The target is a MobC family plasmid mobilization relaxosome protein from Gordonia.

Target sequence: MSAKSSIIHVRVKDDERAAVDEIRDFYSAKDASAAIRHAIKLTHRYVKKQRAKGEVGNPVREEPRSRPVRSESARWASLLTQSTASINRVGNNANQIARRVNSGEVVELQEFVAELRELVAQIQAGVHEHLQS

Starting binder sequence: SEQLKQIKQLLEQMMMAMAFGKIAYALIEKLIARVGGDDEEEEEELEELLEEVEELIEQMEEIIEELEEAIEEMEEEQ

Predicted complex (target, then binder):
Amino acid sequence: MSAKSSIIHVRVKDDERAAVDEIRDFYSAKDASAAIRHAIKLTHRYVKKQRAKGEVGNPVREEPRSRPVRSESARWASLLTQSTASINRVGNNANQIARRVNSGEVVELQEFVAELRELVAQIQAGVHEHLQS
Amino acid sequence: SEQLKQIKQLLEQMMMAMAFGKIAYALIEKLIARVGGDDEEEEEELEELLEEVEELIEQMEEIIEELEEAIEEMEEEQ
């Protein structure tokens, strides 16, 4: 149930129509309207990201500098062993999923994103523990 | 040093994770365009997943910066 809907009328030139067709083909969009909506979302995300950088949204917080690495070599080696296994697993899955999506197969990406999230969290926690001490 | 070498290897792994995140981002964008507004529930679910991946990419960028700073400081102390 959409509470807000509007139509924007835009006269497009021949080369702009061709560009929409190229965008549609690249993303396998169902029609030109879908391709245009997708392009709007991409550009909007880009604009929001650039505005946040240009405004320096949150000032860089200067934290007291500490020794950059507190750690014992064994702790870094353990983190590397764990992350290596995770990287290989995620990499193999990424290749398989990309082939399936590109062939038009129905694919759920939630599990892949969850694996990536776990990898990032694992590394982040280890880095914070070793660098903040 | 051994520690510096290990931190540099971790940086390489995080950069690989970043590449996988960008692949996920591109694939989700493709799926959103394929739905094309025909299924608002599916499109919204995909958009939420896209936002999650974007946040992961930003987190990875921050970790990369922390690792690069740590490497830089360790090299200055030598």

Every structure here is a model, so each effect on binding is a prediction, not a measurement.

## Round 1: Ala33, Leu49, Leu56 and Gln59

We begin with four mutations in the binder: methionine in place of Ala33, tyrosine in place of Leu49, alanine in place of Leu56 and glutamate in place of Gln59. The design is predicted to bind worse than the start, which remains the current lead.

Met33 extends its reach to the target's Ala35 and His38, Tyr49 keeps leucine's partners, and Glu59 settles against target Val120. Ala56, though, holds only target Leu116, giving up Arg117 and Val120. That lost packing is a plausible cost, but we cannot separate the four mutations.

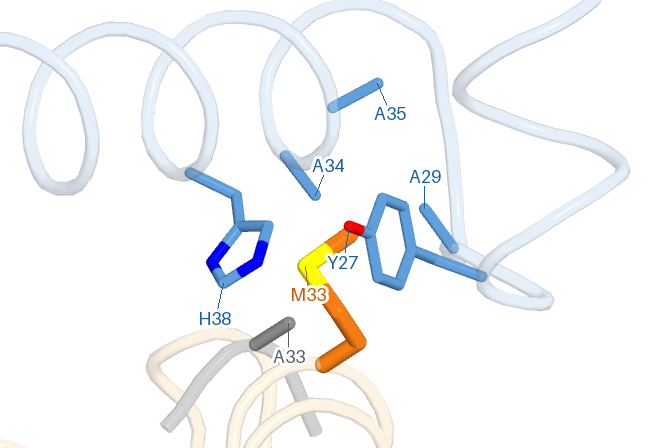
Methionine in place of Ala33 near target Tyr27, Ala29, Ala35 and His38, with the old side chain gray, the new one orange and target residues blue. Only one of the repeated predictions is pictured each time, with dashes for its possible hydrogen bonds; the text follows the consensus of the predictions, so the two can differ.

## Round 2: Leu49, Ala70, Glu73 and Glu77

Next come arginine in place of both Leu49 and Ala70, glutamine in place of Glu73 and lysine in place of Glu77. This combination ranks lower.

The binder's Leu49 lies on the target's Leu109, Gln110 and Val113. Arginine keeps only Gln110, and the pose shifts. A charged side chain probably suits that greasy patch poorly, though it isn't tested alone. Arg70 still meets target Leu131, while the other two new residues make no lasting contact.

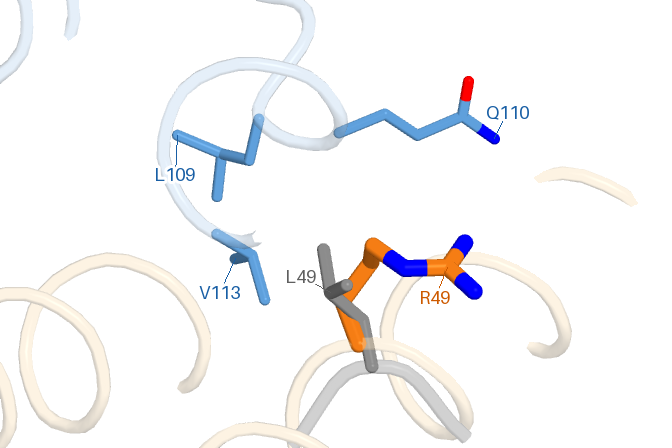
Arginine in place of Leu49, beside target Leu109, Gln110 and Val113.

## Round 3: Arg34

Glutamate in place of the binder's Arg34 is expected to hurt.

At the end of the first helix, arginine hydrogen-bonds to the backbone of target Val101. Glutamate finds no stable partner, and the binder moves. It is shorter and cannot donate a hydrogen bond to a backbone carbonyl, so the likely explanation is a lost anchor.

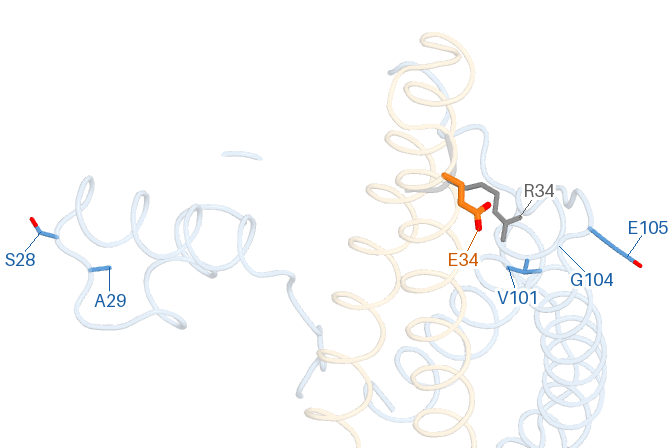
Glutamate in place of Arg34, near target Val101, Gly104 and Glu105.

## Round 4: Glu47

With aspartate in place of Glu47, in the binder's second helix, the ranking is essentially unchanged, and we keep the current lead.

Glutamate rests against the target's Lys41. Aspartate does too, adding salt bridges to Lys41 and Arg45 and a backbone hydrogen bond with Arg45. Why no gain? The contacts don't say, although salt bridges often barely repay the cost of displacing water.

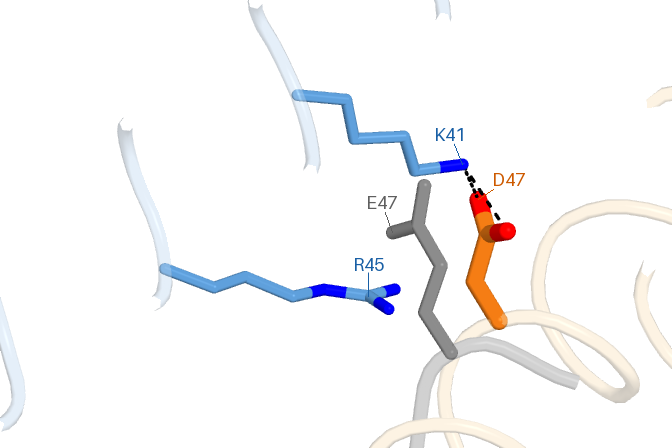
Aspartate in place of Glu47, with target Lys41 and Arg45.

## Round 5: Glu2

Alanine in place of the binder's Glu2 comes out level in the prediction.

Glutamate only grazes the target's Ser73, and alanine has no regular partner. The binder's Gln6 also loses its hydrogen bonds to Ser73, which suggests that those bonds matter little.

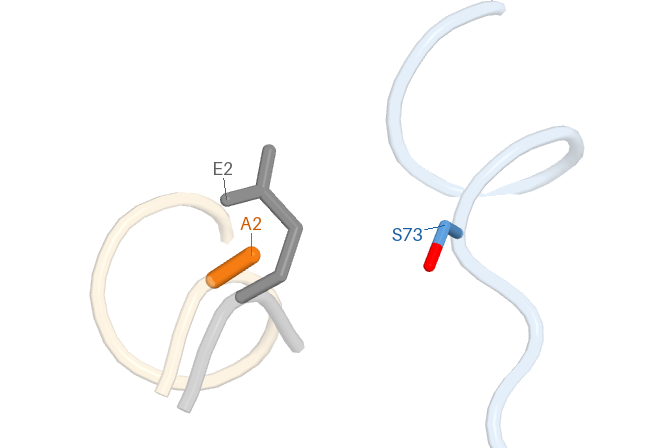
Alanine in place of Glu2, near target Ser73.

## Round 6: Met14

Now we put tryptophan in place of Met14, in the binder's first helix. The design is predicted to bind far worse.

Methionine sits against the target's Ile123, and tryptophan touches both Ile123 and Val120. The extra contact doesn't explain such a drop. One possibility is that a broad, rigid ring crowds a space where a flexible chain fits.

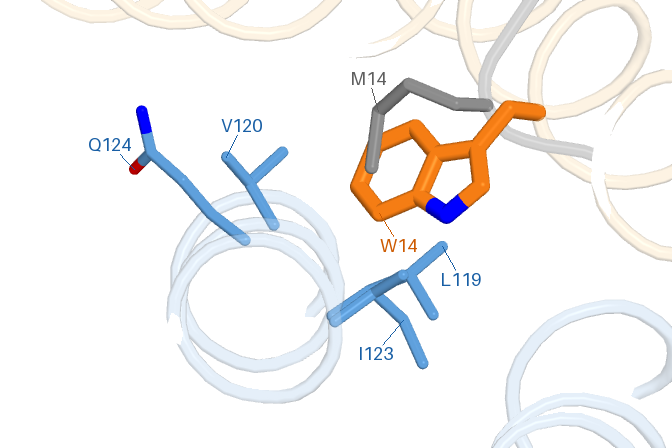
Tryptophan in place of Met14, among target Leu119, Val120, Ile123 and Gln124.

## Round 7: Glu52

Tyrosine in place of the binder's Glu52 is predicted to destabilize the complex.

Glutamate touches target Val113 and forms a salt bridge with Arg117. Tyrosine keeps both partners and hydrogen-bonds to the arginine, but the charge pairing is gone. The binder's Leu56 also slips off target Val120. A neutral ring seems a poor substitute for an acid here.

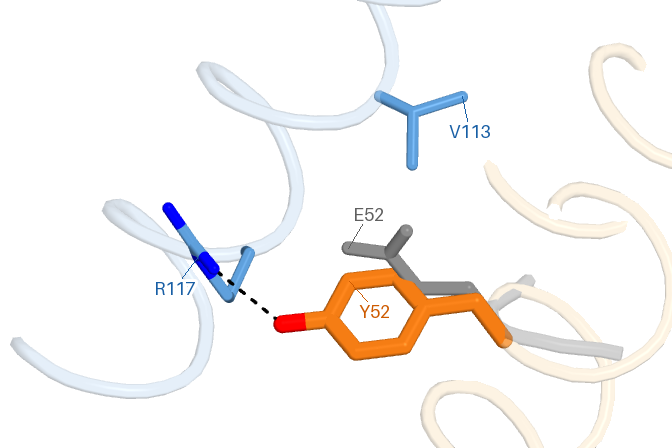
Tyrosine in place of Glu52, with target Val113 and Arg117.

## Round 8: Met14, Phe20, Glu43 and Leu49

Here the binder takes glutamine in place of Met14, leucine in place of Phe20, tryptophan in place of Glu43 and methionine in place of Leu49. It ranks about the same, so none is carried forward.

Gln14 still meets target Ile123, consistent with that site accepting a slender chain. Leu20 keeps target Val90 and Gly91 but loses Ile87. Met49 preserves leucine's contacts, and Trp43 stays clear of the target. These mutations look tolerable together, although gains and losses could be cancelling.

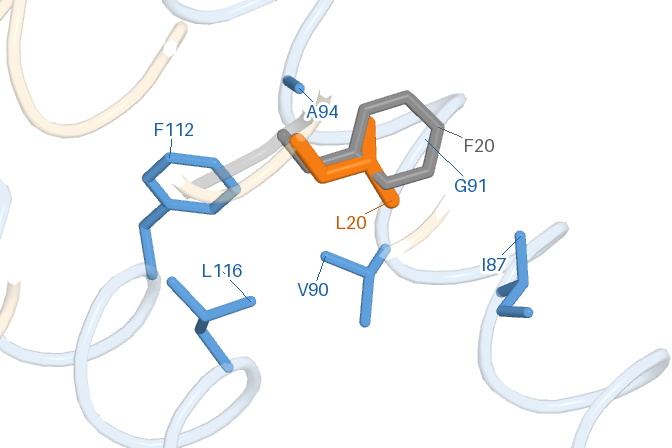
Leucine in place of Phe20, near target Ile87, Val90, Gly91 and Ala94.

## Round 9: Ala17, Gly36, Ile63 and Glu66

This round brings lysine in place of Ala17, serine in place of Gly36, valine in place of Ile63 and arginine in place of Glu66. The design comes out far behind in the prediction.

No reliable pose emerges, so we can reason only from the old contacts. The binder's Ala17 just brushes target Ile87, Leu116 and Leu119, a hydrophobic setting that would be awkward for a long, charged lysine. But the loop glycine goes too, as do the residues meeting target Gln124 and His128, and any of these could contribute.

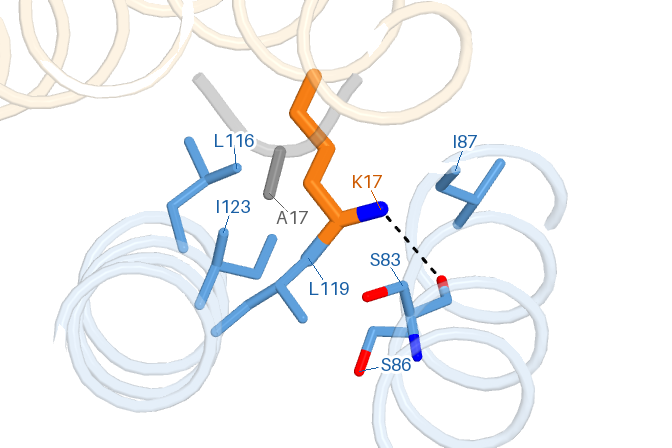
Lysine in place of Ala17, with target Ile87, Leu116, Leu119 and Ile123.

## Round 10: Glu2, Ala33, Arg34 and Asp38

We try alanine in place of Glu2, isoleucine in place of Ala33, valine in place of Arg34 and tyrosine in place of Asp38. Together they are expected to hurt.

The pose changes. The binder loses position 33's packing on target Tyr27 and Ala29, position 38's salt bridge to target Lys30, and position 34's hydrogen bond to target Val101. That last loss echoes round 3, though here it is only one suspect.

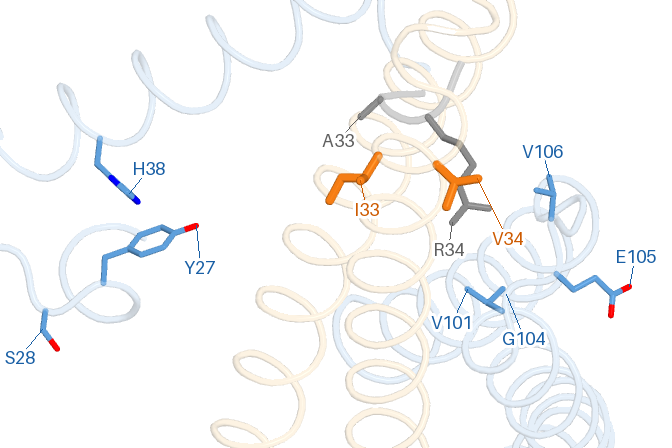
Valine in place of Arg34 and isoleucine in place of Ala33, near target Tyr27, Val101 and Val106.

## Round 11: Glu73

Aspartate in place of the binder's Glu73 makes no appreciable difference to the ranking.

Glutamate only skims the target's Pro68, and the shorter acid makes no persistent contact. There seems to be little here to lose.

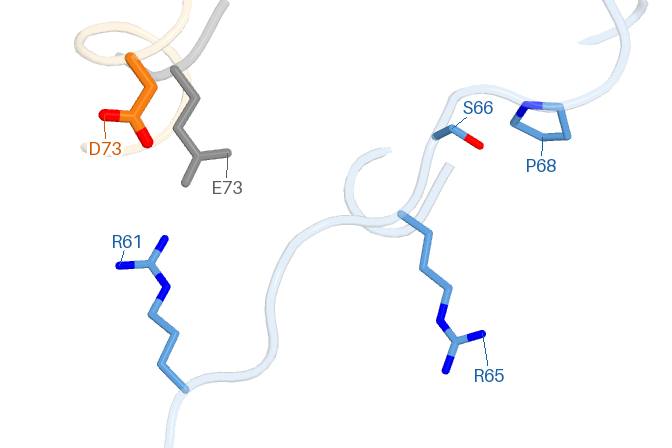
Aspartate in place of Glu73, near target Arg65, Ser66 and Pro68.

## Round 12: Leu49

With phenylalanine in place of Leu49 as the only mutation, the design is predicted to bind worse.

The ring meets the same target residues, Leu109, Gln110 and Val113. But the pose shifts, and the binder's Val53 leaves Val113 while its Leu31 leaves Leu109. Perhaps the ring props the helices apart. That would fit the earlier designs, where tyrosine accompanies a drop and flexible methionine does not.

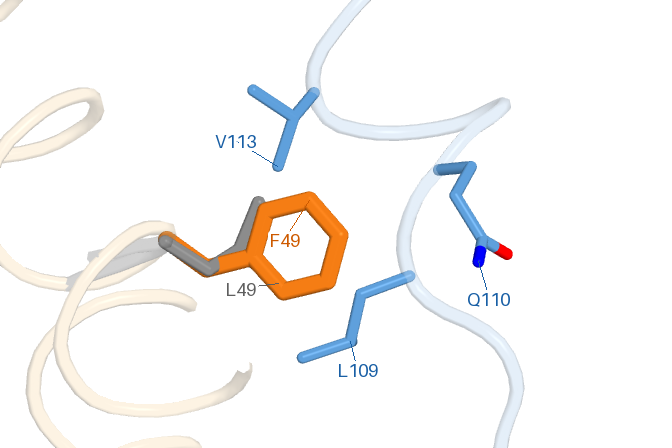
Phenylalanine in place of Leu49 beside target Leu109, Gln110 and Val113, with the old binder laid onto the new pose.

## Round 13: Leu27

Methionine in place of the binder's Leu27 is predicted to bind about as well, and the current lead stands.

Leucine covers the target's Ile97, Ala98 and Val101. Methionine gives up Ile97, while the binder's Phe20 picks up target Ala94. A flexible hydrophobic chain of similar size appears acceptable.

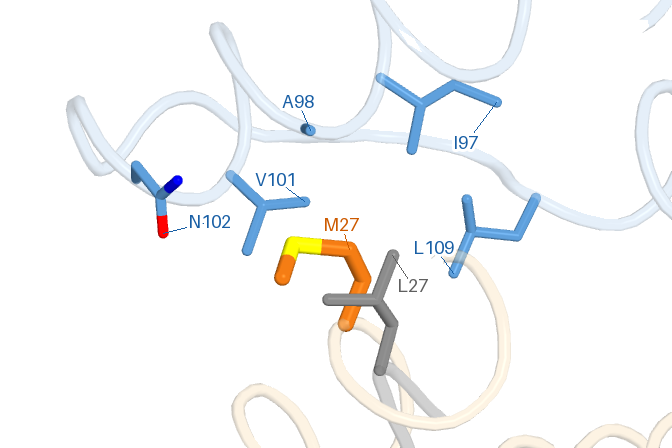
Methionine in place of Leu27, with target Ile97, Ala98 and Val101.

## Round 14: Lys30

Tyrosine in place of the binder's Lys30 ranks lower.

Lysine hydrogen-bonds to the target's Asn102, whereas tyrosine leans on Val101. The binder repositions, its Leu27 losing target Ala98 and Val101, and its Arg34 losing the bond to Val101's backbone. The ring apparently gains its contact at its neighbours' expense.

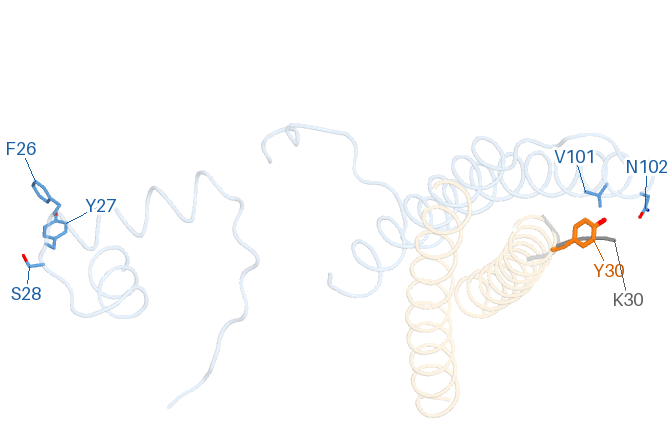
Tyrosine in place of Lys30, near target Val101 and Asn102.

## Round 15: Leu10, Glu29, Asp38 and Met60

The binder now has isoleucine in place of Leu10, valine in place of Glu29, glutamate in place of Asp38 and leucine in place of Met60. The set is predicted to destabilize the complex.

Leu10 spans the target's Trp76, Leu79, Leu80 and Ile123. Isoleucine, branching nearer the backbone, misses Ile123. Val29 trades target His38 for Tyr27, while Glu38 and Leu60 keep their predecessors' contacts. The cause is unclear, since position 10 also loses Ile123 in round 8 with no overall penalty.

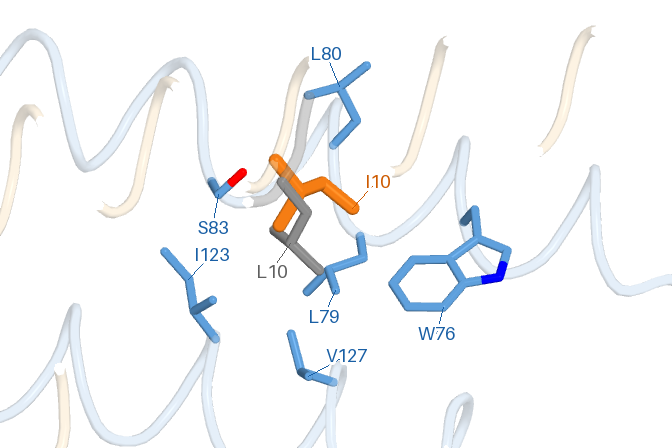
Isoleucine in place of Leu10, among target Trp76, Leu79, Leu80 and Ile123.

## Round 16: Phe20, Leu49, Val53 and Glu77

Consider glutamine in place of Phe20, phenylalanine in place of both Leu49 and Glu77, and serine in place of Val53. This design ranks much lower.

The model cannot place the binder with confidence. Polar side chains replace those that covered target Ile87, Val90, Gly91 and Val113, and Phe49 is already unfavorable alone. Losing hydrophobic packing on both binder helices is a reasonable guess at the cause.

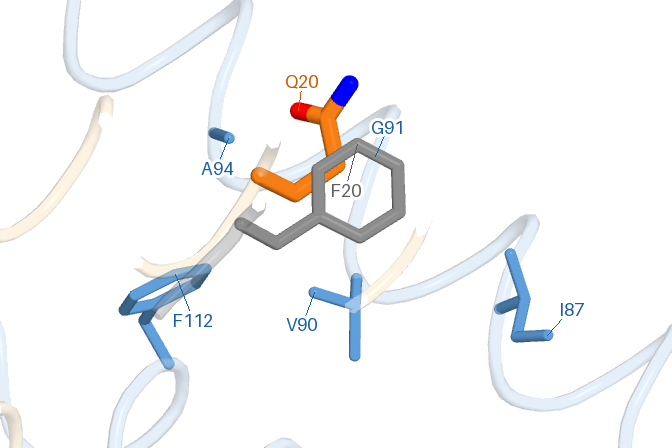
Glutamine in place of Phe20, with target Ile87, Val90, Gly91 and Phe112.

## Round 17: Ile63

Threonine in place of Ile63, in the binder's second helix, is predicted to bind better. This becomes the current lead.

Isoleucine simply rests against the target's polar Gln124. Threonine hydrogen-bonds to it and also packs against Val127. With both a hydroxyl and a methyl group, it seems well matched to this mixed surface. Elsewhere, the binder's Ala17 gains target Leu119, while its Gln6 and Ile7 lose contacts with target Ser73 and Trp76, respectively.

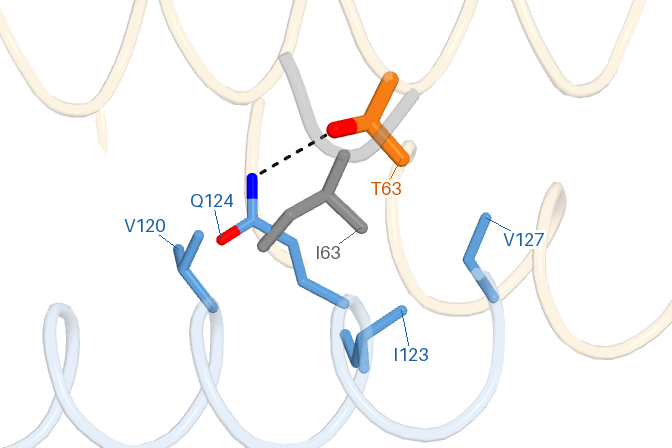
Threonine in place of Ile63, with target Gln124 and Val127.

## Round 18: Gln3, Gln13, Ile28 and Ala70

Keeping Thr63, we add glutamate in place of Gln3, asparagine in place of both Gln13 and Ile28, and isoleucine in place of Ala70. The design comes out ahead in the prediction and takes over as the current lead.

The pose adjusts. Where Gln3 had no steady partner, Glu3 packs against and hydrogen-bonds to target Trp76, despite the like charge of target Glu72 nearby. Asn13 loses target Ile123 but keeps Ile87 and the hydrogen bonds to Ser83 and Thr84. Asn28 still touches target Leu109. Ile70 rests on target His130 and Leu131, where alanine hardly reached Leu131. A firmer hold at both ends of the binder's chain may explain the gain, but no mutation is isolated.

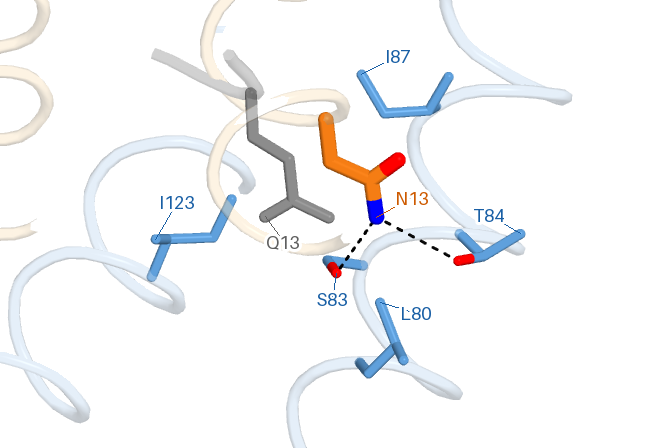
Asparagine in place of Gln13, with target Ser83, Thr84 and Ile87.

## Round 19: Leu27

On that design, phenylalanine in place of Leu27 is expected to hurt, so leucine stays.

The ring keeps target Ile97, Ala98 and Val101 and adds Leu109. However, the binder's Leu31 loses target Val101, and its distant Thr63 loses the hydrogen bond to target Gln124. Since methionine is tolerated here, the ring's bulk or rigidity is the likely problem.

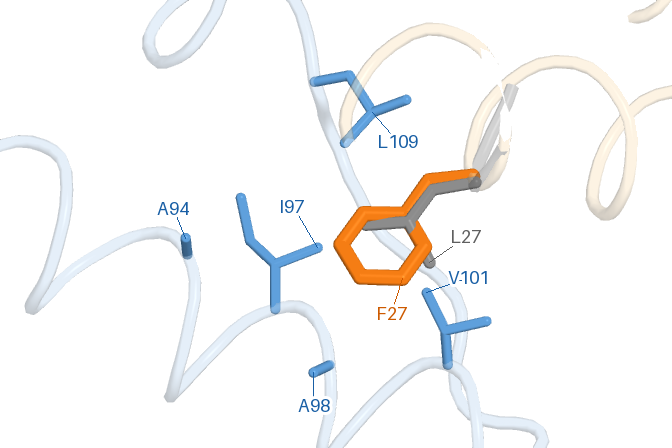
Phenylalanine in place of Leu27, among target Ile97, Ala98, Val101 and Leu109.

## What the predictions favor

The best design is the one from round 18, carrying Glu3, Asn13, Asn28, Thr63 and Ile70. It ranks far higher than the start, with a confidently modelled interface.

Final binder sequence: SEELKQIKQLLENMMMAMAFGKIAYALNEKLIARVGGDDEEEEEELEELLEEVEELIEQMEETIEELEEIIEEMEEEQ

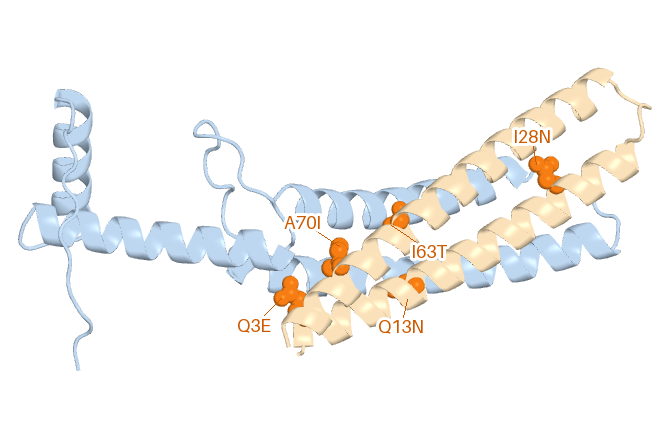
The final complex, with the target pale blue, the binder pale orange and the side chains that differ from the start as orange spheres.

The predictions favor a well-fitted hydrophobic face along the target's helices. On the binder's first helix, Leu10 covers target Trp76, Leu79 and Leu80, Met14 meets Ile123, Phe20 lies over Ile87 to Ala94, and Leu27 and Leu31 meet Val101. On the second, Leu49, Val53, Leu56 and Met60 follow the target from Leu109 to Val120, and Leu67 and Ile70 continue to Leu131.

They also favor polar side chains where the target offers a partner: binder Asn13 for Ser83 and Thr84, Lys30 for Asn102, Arg34 for the backbone of Val101, and Glu52 for Arg117. Threonine at 63, facing target Gln124, is the only mutation expected to help that is tested alone.

They disfavor aromatic rings at binder positions 14, 27, 30, 49 and 52, and an acid at 34. Less certainly, because these come in combinations, they argue against charge at 17 or 49, polar residues at 20 and 53, and alanine at 56. In these models, an added contact is often worth less than a side chain that suits its partner and leaves its neighbours in place.